Student: The target is a LuxR family transcriptional regulator from Paenibacillaceae, possibly just one domain of it: MYVIDLMPLNDVEIQKMSPVIQSFSYRYQFTQRESEILTLIAIFGLTNREIAEHCVIAEKTVKNHVANVMRKLDIRSTRMLLSLLFKHIVSFNETRPATN

The starting binder is an antibody Fv, numbered sequentially along each chain: VH: EVQLQESGPSLVKPSQTLSLTCSVTGDSVTTNLWSWIRKFPGNKLEYMGYITNTGNTGYHPSLKSRISITRDTSKNQYYLQLNSVTTEDTATYYCARYLLDYWGQGTSVTVSS VL: DIVLTQSPATLSVTPGDSVSLSCRASQSVGVNLHWYQQKSHESPRLLIKYVSYRESGIPSRFSGSGSGTDFTLSINSVETEDFGMYFCQQISSSPNTFGGGTKLEIK

Predicted starting complex, target first:
Amino acid sequence: MYVIDLMPLNDVEIQKMSPVIQSFSYRYQFTQRESEILTLIAIFGLTNREIAEHCVIAEKTVKNHVANVMRKLDIRSTRMLLSLLFKHIVSFNETRPATN
Amino acid sequence: EVQLQESGPSLVKPSQTLSLTCSVTGDSVTTNLWSWIRKFPGNKLEYMGYITNTGNTGYHPSLKSRISITRDTSKNQYYLQLNSVTTEDTATYYCARYLLDYWGQGTSVTVSS
Amino acid sequence: DIVLTQSPATLSVTPGDSVSLSCRASQSVGVNLHWYQQKSHESPRLLIKYVSYRESGIPSRFSGSGSGTDFTLSINSVETEDFGMYFCQQISSSPNTFGGGTKLEIK
């Protein structure tokens, strides 16, 4: 059973994201950049300023991406974002006895 | 447990509209994304489109002019409408959760005069 | 559209044999490739997601490998319940497409 297969912060790239994160992004139709920002927030706990520095973009651009993620999830808080991601991770890697 | 069940006519005349219902239990049309897929004679599968948890839709480009996917959140159902059908639309139609981890039983639709 | 070519079209085996089913994409799909099983008169069943992640309840004799354009579904020691159709699917680009299938049948 896999919980999450994470890379170091300096190596966060869309093509190297674990399949569970890619599946979450597919489920809610996140763009590549939105998926990266989601990971930096939910897994690494970065602030908008820290994300802006990491991604080499304006902080306002980070805020716009975060707003888009929240809208696509239909939520108003990062606590709910974490809750939805956690539920998705559990479902993605759930192990069951072999039964029909 | 998540379950999906298709319902609708098994026979539709050319030029008419095919209308199918998917009834969902064990999950909600407002918390997940939902799809329609069809399987043609000869075992060819086609992904037709989806509806999102917020009601937005996406469609296969070849169907875009005549397909509509809608939902009724109070009934926990979502629907397929395919306009102007021809015999080439004869297929088994499946509803499925967007990640395609749960499928309905499928409903066979024949388009014939 | 991304075309997925599955080979062979039909694979005749005896229970206990180990087999490999091929799916080749017309352009790279990265790891956005899934495998489904469909037995006669049943709905498709998700087997393997994202190339190599077995869905819950799928026996360990099923495994997947590959990346980019070349993908393989392996069944180690085929059992009688494994006979049926196998489809690959890509979700890398719209429209999502399926392969034409491989029929696994008893020899």

How does it sit on the target?

Tutor: It has no reliably predicted position. All structures and binding outcomes here are computed, not measured. Each variant is built on, and compared with, the best design so far, which we call the reference.

Student: With heavy-chain Thr52 to Phe in CDR-H2 and light-chain Val31 to Ile in CDR-L1, neither having known contacts, would the complex be more or less stable?

Tutor: More stable, by prediction, so this becomes the reference. Heavy-chain Phe52 lies against target Tyr28, Gln29 and Lys72, and light-chain Ile31 against target Pro19 and Gln22. Added nonpolar surface may help, but neither edit can be credited separately.

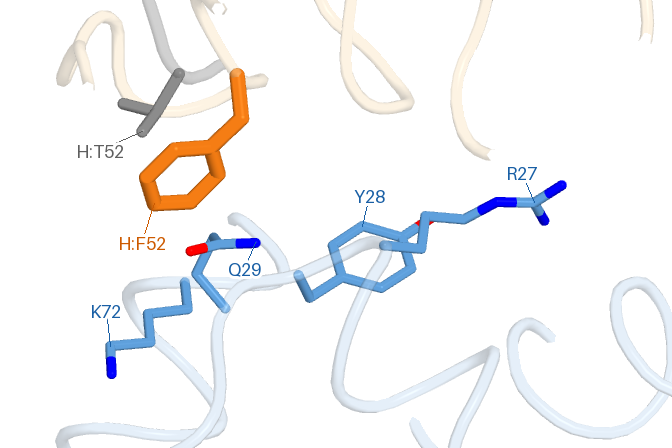
Heavy-chain Thr52 to Phe beside target Arg27, Tyr28, Gln29 and Lys72, with the old side chain gray, the new one orange and the target blue. Here and below, any dashes link polar atoms that lie close in one sampled model; some don't hold up in repeat predictions, and the text doesn't count them.

Student: Heavy-chain Leu99 in CDR-H3 rests on target Tyr26. What does Leu99 to Ala do to binding strength?

Tutor: Predicted strength decreases, and the binder's position becomes uncertain. Alanine is probably too short to cover the tyrosine ring.

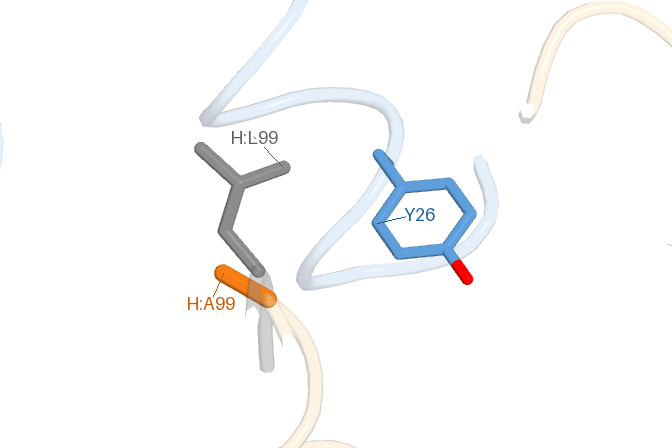
Heavy-chain Leu99 to Ala, with target Tyr26.

Student: Light-chain Asn96 in CDR-L3 hydrogen-bonds to that same tyrosine. Does Asn96 to Phe favour binding or disfavour it?

Tutor: Neither, the predictions suggest, so the reference keeps Asn. Phenylalanine packs against target Tyr26, perhaps making up for the lost hydrogen bond.

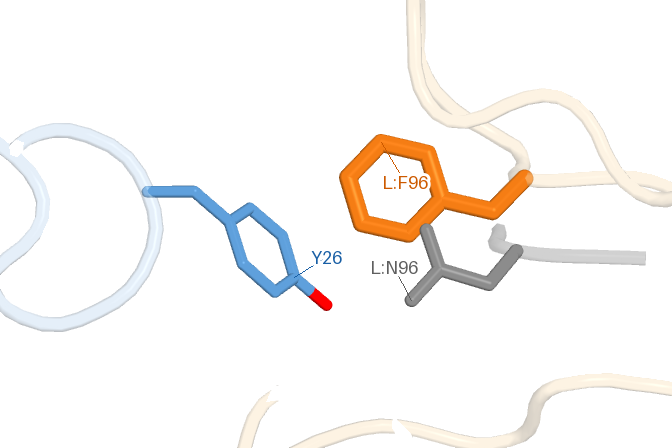
Light-chain Asn96 to Phe, with target Tyr26.

Student: Heavy-chain Tyr98 lies against target Tyr26 and Arg27. Light-chain Lys49, a framework residue, touches target Phe92 and hydrogen-bonds to its backbone. How stable is the complex with Tyr98 to Trp and Lys49 to Ile?

Tutor: Far less stable in the model, with no dependable placement. Tryptophan may be too bulky, and isoleucine cannot donate that hydrogen bond. Either could be responsible.

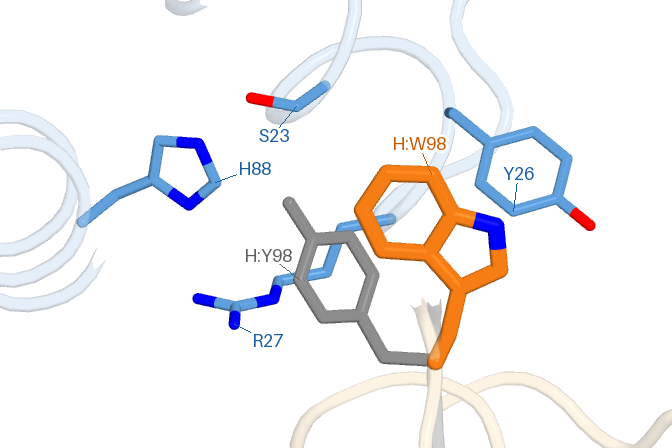
Heavy-chain Tyr98 to Trp overlaid on the earlier pose, with target Ser23, Tyr26, Arg27 and His88.

Student: Heavy-chain Asn53 in CDR-H2 hydrogen-bonds to the backbone of target Lys72. What is the impact of Asn53 to His, with heavy-chain Tyr98 to Phe and light-chain Ile31 to Asn?

Tutor: Predicted binding weakens sharply, and no clear pose emerges. The variant reshapes a hydrogen-bond partner, removes a hydroxyl and puts a polar group where target Pro19 meets a nonpolar one. Their effects cannot be separated.

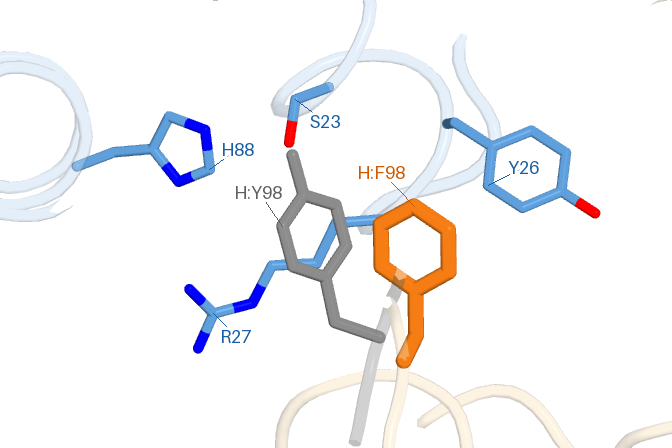
Heavy-chain Tyr98 to Phe, with target Ser23, Tyr26, Arg27 and His88.

Student: Light-chain Tyr53 in CDR-L2 covers target Pro19 and Phe92. Is Tyr53 to Asp favourable?

Tutor: It is predicted to disfavour binding, and the placement becomes unreliable. These nonpolar rings probably suit an aromatic partner better than a short, charged one.

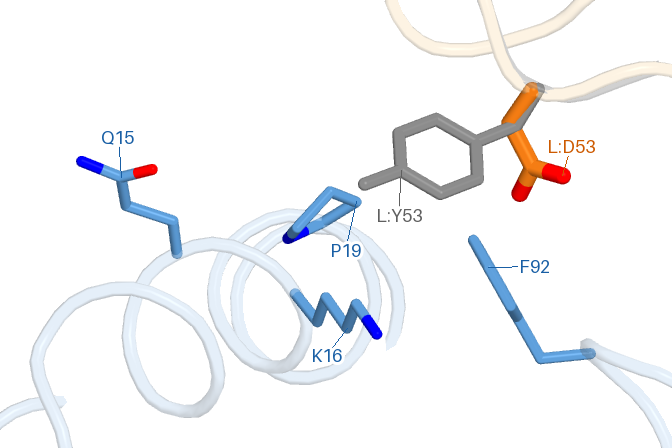
Light-chain Tyr53 to Asp overlaid on the earlier pose, with target Gln15, Lys16, Pro19 and Phe92.

Student: Light-chain Asn32 in CDR-L1 hydrogen-bonds to target Gln22. Would Asn32 to Asp raise or lower stability?

Tutor: It greatly lowers computed stability, leaving the pose unresolved. Aspartate has nearly the same shape, so the cost may lie in bringing a negative charge against the interface.

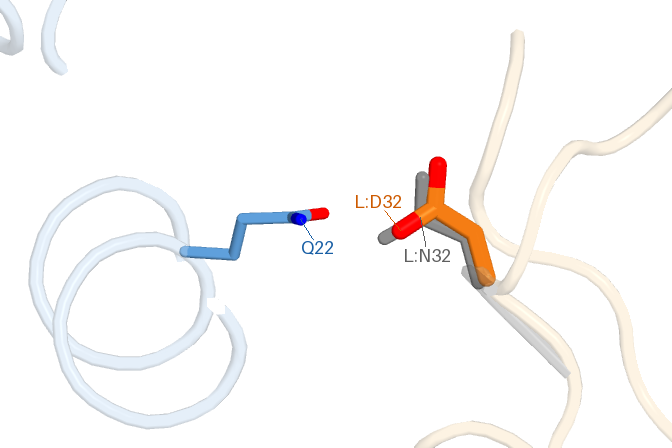
Light-chain Asn32 to Asp overlaid on the earlier pose, with target Gln22.

Student: How does strength respond to heavy-chain Asn53 to Trp, heavy-chain Leu99 to Phe and light-chain Tyr53 to Leu? The old residues meet target Lys72, Tyr26 and the Pro19–Phe92 patch, respectively.

Tutor: Predicted strength falls steeply, and the binder has no settled position. The larger heavy-chain residues may crowd the site, while leucine lacks tyrosine's flat face. No single cause stands out.

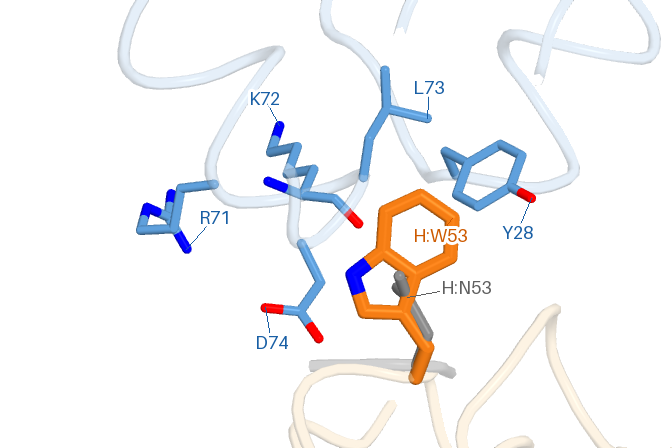
Heavy-chain Asn53 to Trp overlaid on the earlier pose, with target Tyr28, Arg71, Lys72, Leu73 and Asp74.

Student: Do heavy-chain Asn53 to Ser, heavy-chain Tyr98 to Met and light-chain Tyr53 to Arg favour binding? They replace partners of target Lys72, of Tyr26 and Arg27, and of Pro19 and Phe92.

Tutor: They strongly disfavour it in the prediction, which yields no trustworthy pose. Serine may not reach the target backbone, and both tyrosine rings give way to flexible chains. Any of these could matter.

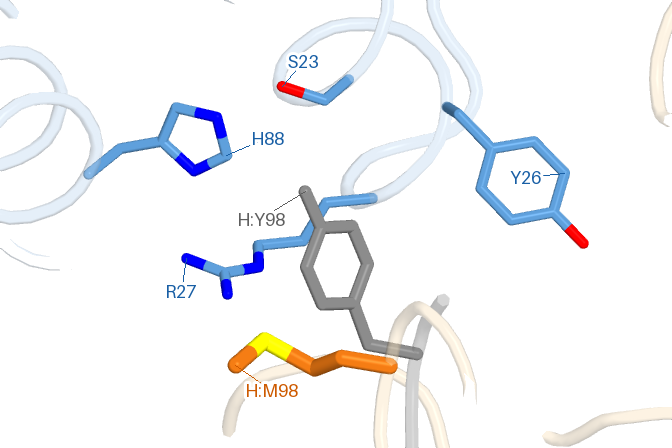
Heavy-chain Tyr98 to Met overlaid on the earlier pose, with target Ser23, Tyr26, Arg27 and His88.

Student: Light-chain Ile91 in CDR-L3 also touches target Tyr26. Is the complex more or less stable with Ile91 to Leu and heavy-chain Tyr98 to Trp?

Tutor: Much less stable, as modelled, and its arrangement is unclear. Tryptophan now appears in setbacks with different partners, which casts suspicion on its bulk without isolating it.

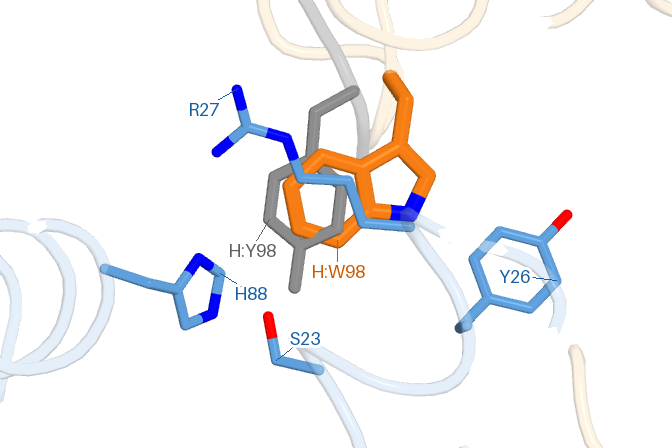
Heavy-chain Tyr98 to Trp, with target Ser23, Tyr26, Arg27 and His88.

Student: Heavy-chain Asp101 in CDR-H3 only grazes target Arg96. What is the effect of Asp101 to Glu on strength?

Tutor: Predicted strength increases, and this becomes the reference. The glutamate makes no lasting target contact, but heavy-chain Tyr98 gains a hydrogen bond to the backbone of target Ser23. The benefit may be indirect, through the way the loop sits.

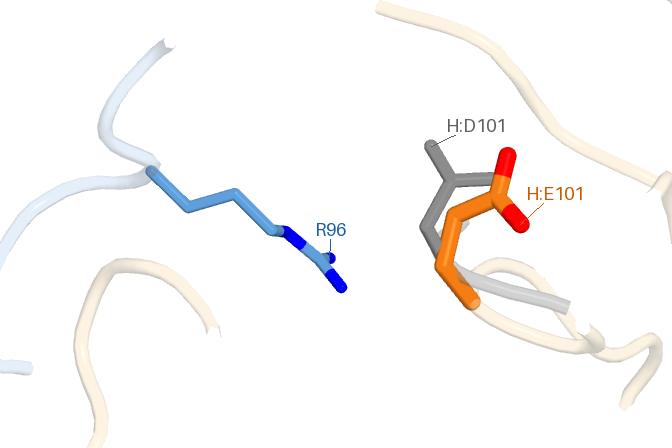
Heavy-chain Asp101 to Glu, with target Arg96.

Student: Take heavy-chain Asn53 to His, Gly58 to Ser and Glu101 to Asp. Of the old residues, only Asn53 holds the target steadily, at the Lys72 backbone. Favourable or not?

Tutor: Strongly unfavourable, by prediction, with no firm pose. Undoing the glutamate gain probably contributes, and histidine may fit the backbone poorly. The serine's role is unknown.

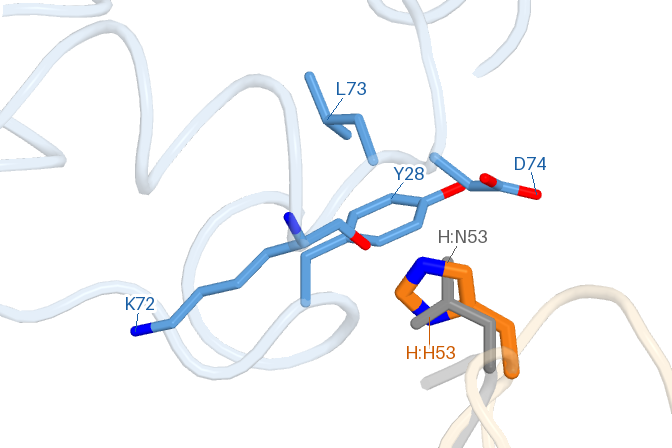
Heavy-chain Asn53 to His overlaid on the earlier pose, with target Tyr28, Lys72, Leu73 and Asp74.

Student: Heavy-chain Leu33 in CDR-H1 leans on target Tyr26. What happens to stability with Leu33 to Phe and heavy-chain Asn53 to Ser, at the Lys72 contact?

Tutor: Computed stability drops a long way, and the binder cannot be placed with confidence. Phenylalanine may crowd the tyrosine, or serine may lose the backbone bond. Every variant replacing heavy-chain Asn53 has fared badly, though always with other edits present.

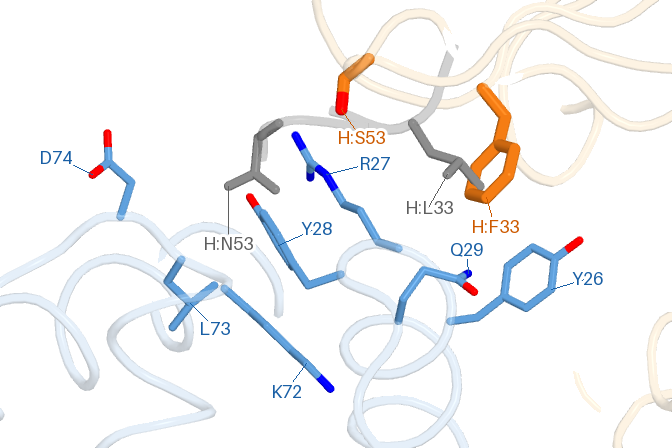
Heavy-chain Leu33 to Phe and Asn53 to Ser, with target Tyr26, Arg27, Tyr28, Gln29, Lys72, Leu73 and Asp74.

Student: Heavy-chain Trp34 has no steady target contact, heavy-chain Phe52 lies on target Tyr28 and Gln29, and light-chain Ile91 on target Tyr26. How do Trp34 to Tyr, Phe52 to Thr and Ile91 to Thr affect strength?

Tutor: Predicted strength rises, and all three edits enter the reference. Heavy-chain Tyr34 stays off the target, heavy-chain Thr52 keeps the Gln29 contact, and light-chain Thr91 still touches Tyr26. Elsewhere, heavy-chain Thr54 now meets target Asp74, and light-chain Glu55 forms a salt bridge with target Arg96. A small shift in seating may explain this, though no single edit can be credited. The phenylalanine is evidently dispensable here.

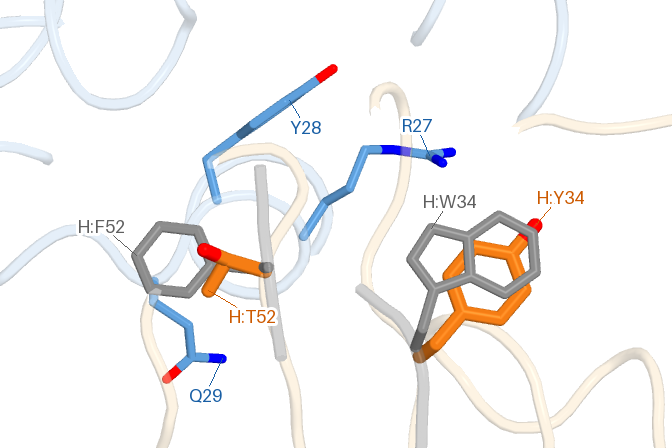
Heavy-chain Phe52 to Thr and Trp34 to Tyr, with target Arg27, Tyr28 and Gln29.

Student: Light-chain Tyr50 in CDR-L2 spans target Pro19, Gln22, Ser23 and Phe92, and hydrogen-bonds to the Ser23 backbone. Light-chain Tyr53 shares Pro19 and Phe92. Do Tyr50 to Ile and Tyr53 to Asp help or hinder binding?

Tutor: They hinder it greatly in the model, and the binder adopts a different pose. Light-chain Ile50 lands on target Tyr26, while light-chain Asp53 has no stable contact. The tyrosines probably anchor this side, but the aspartate is already unfavourable alone, so isoleucine's share is uncertain.

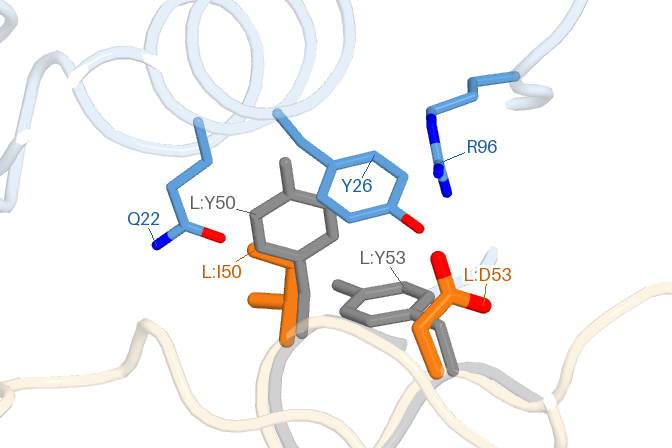
Light-chain Tyr50 to Ile and Tyr53 to Asp, with the earlier binder overlaid on the variant's pose and target Gln22, Tyr26 and Arg96 drawn.

Student: In this reference, light-chain Asn32 only brushes target Gln22. Would Asn32 to Gly make the complex more or less stable?

Tutor: About equally stable, by prediction, so Asn stays. Glycine also just brushes the glutamine. The side chain seems to add little here, which fits the idea that aspartate's problem is its charge.

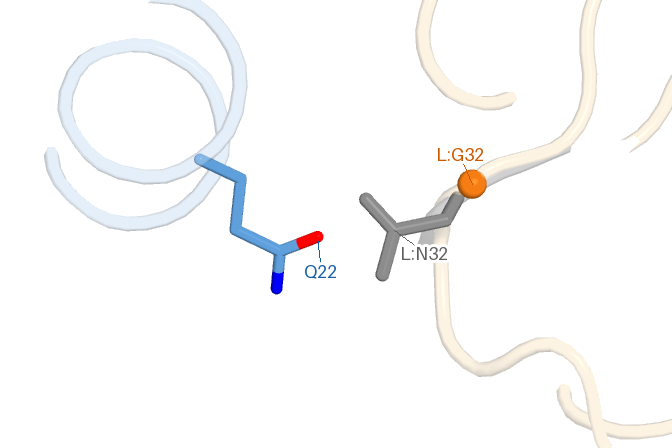
Light-chain Asn32 to Gly, with target Gln22.

Student: Which design is best overall?

Tutor: The one carrying heavy-chain Trp34 to Tyr and Asp101 to Glu, and light-chain Val31 to Ile and Ile91 to Thr. It has a confidently modelled interface and is predicted to bind far better than the start: VH: EVQLQESGPSLVKPSQTLSLTCSVTGDSVTTNLYSWIRKFPGNKLEYMGYITNTGNTGYHPSLKSRISITRDTSKNQYYLQLNSVTTEDTATYYCARYLLEYWGQGTSVTVSS VL: DIVLTQSPATLSVTPGDSVSLSCRASQSVGINLHWYQQKSHESPRLLIKYVSYRESGIPSRFSGSGSGTDFTLSINSVETEDFGMYFCQQTSSSPNTFGGGTKLEIK

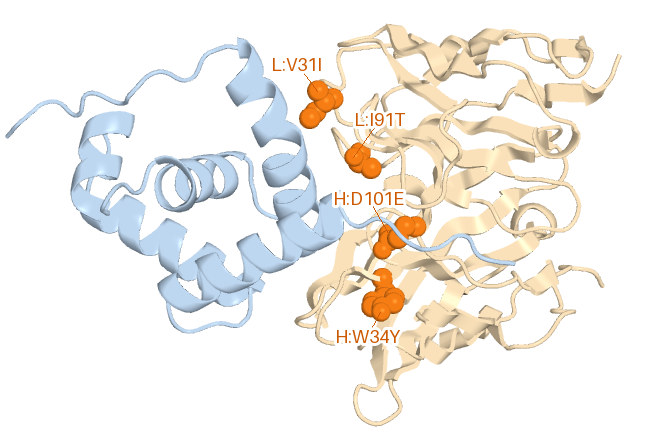
The whole final complex, with the target pale blue, the binder pale orange and side chains that differ from the start as orange spheres.

Student: So what does this target want from a binder?

Tutor: The predictions favour surrounding target Tyr26 with heavy-chain Leu33, Tyr98 and Leu99 and light-chain Thr91 and Asn96. Heavy-chain 99 seems to need more bulk than alanine, while light-chain 96 accepts either an amide or a ring. On the patch around target Pro19 and Phe92, they favour light-chain tyrosines at 50 and 53, flanked by nonpolar Ile31 and by Lys49.

They also favour keeping hydrogen bonds to the target backbone: heavy-chain Tyr98 and light-chain Tyr50 at Ser23, heavy-chain Asn53 at Lys72, and light-chain Lys49 at Phe92. Target Arg96 pairs with acidic light-chain Glu55, and glutamate is preferred to aspartate at heavy-chain 101.

The clearest things to avoid are aspartate at light-chain 32 or 53 and alanine at heavy-chain 99. Replacing heavy-chain Asn53 or Tyr98, or enlarging heavy-chain Leu33 or Leu99, also looks risky in the predictions, though that evidence comes only from combined edits.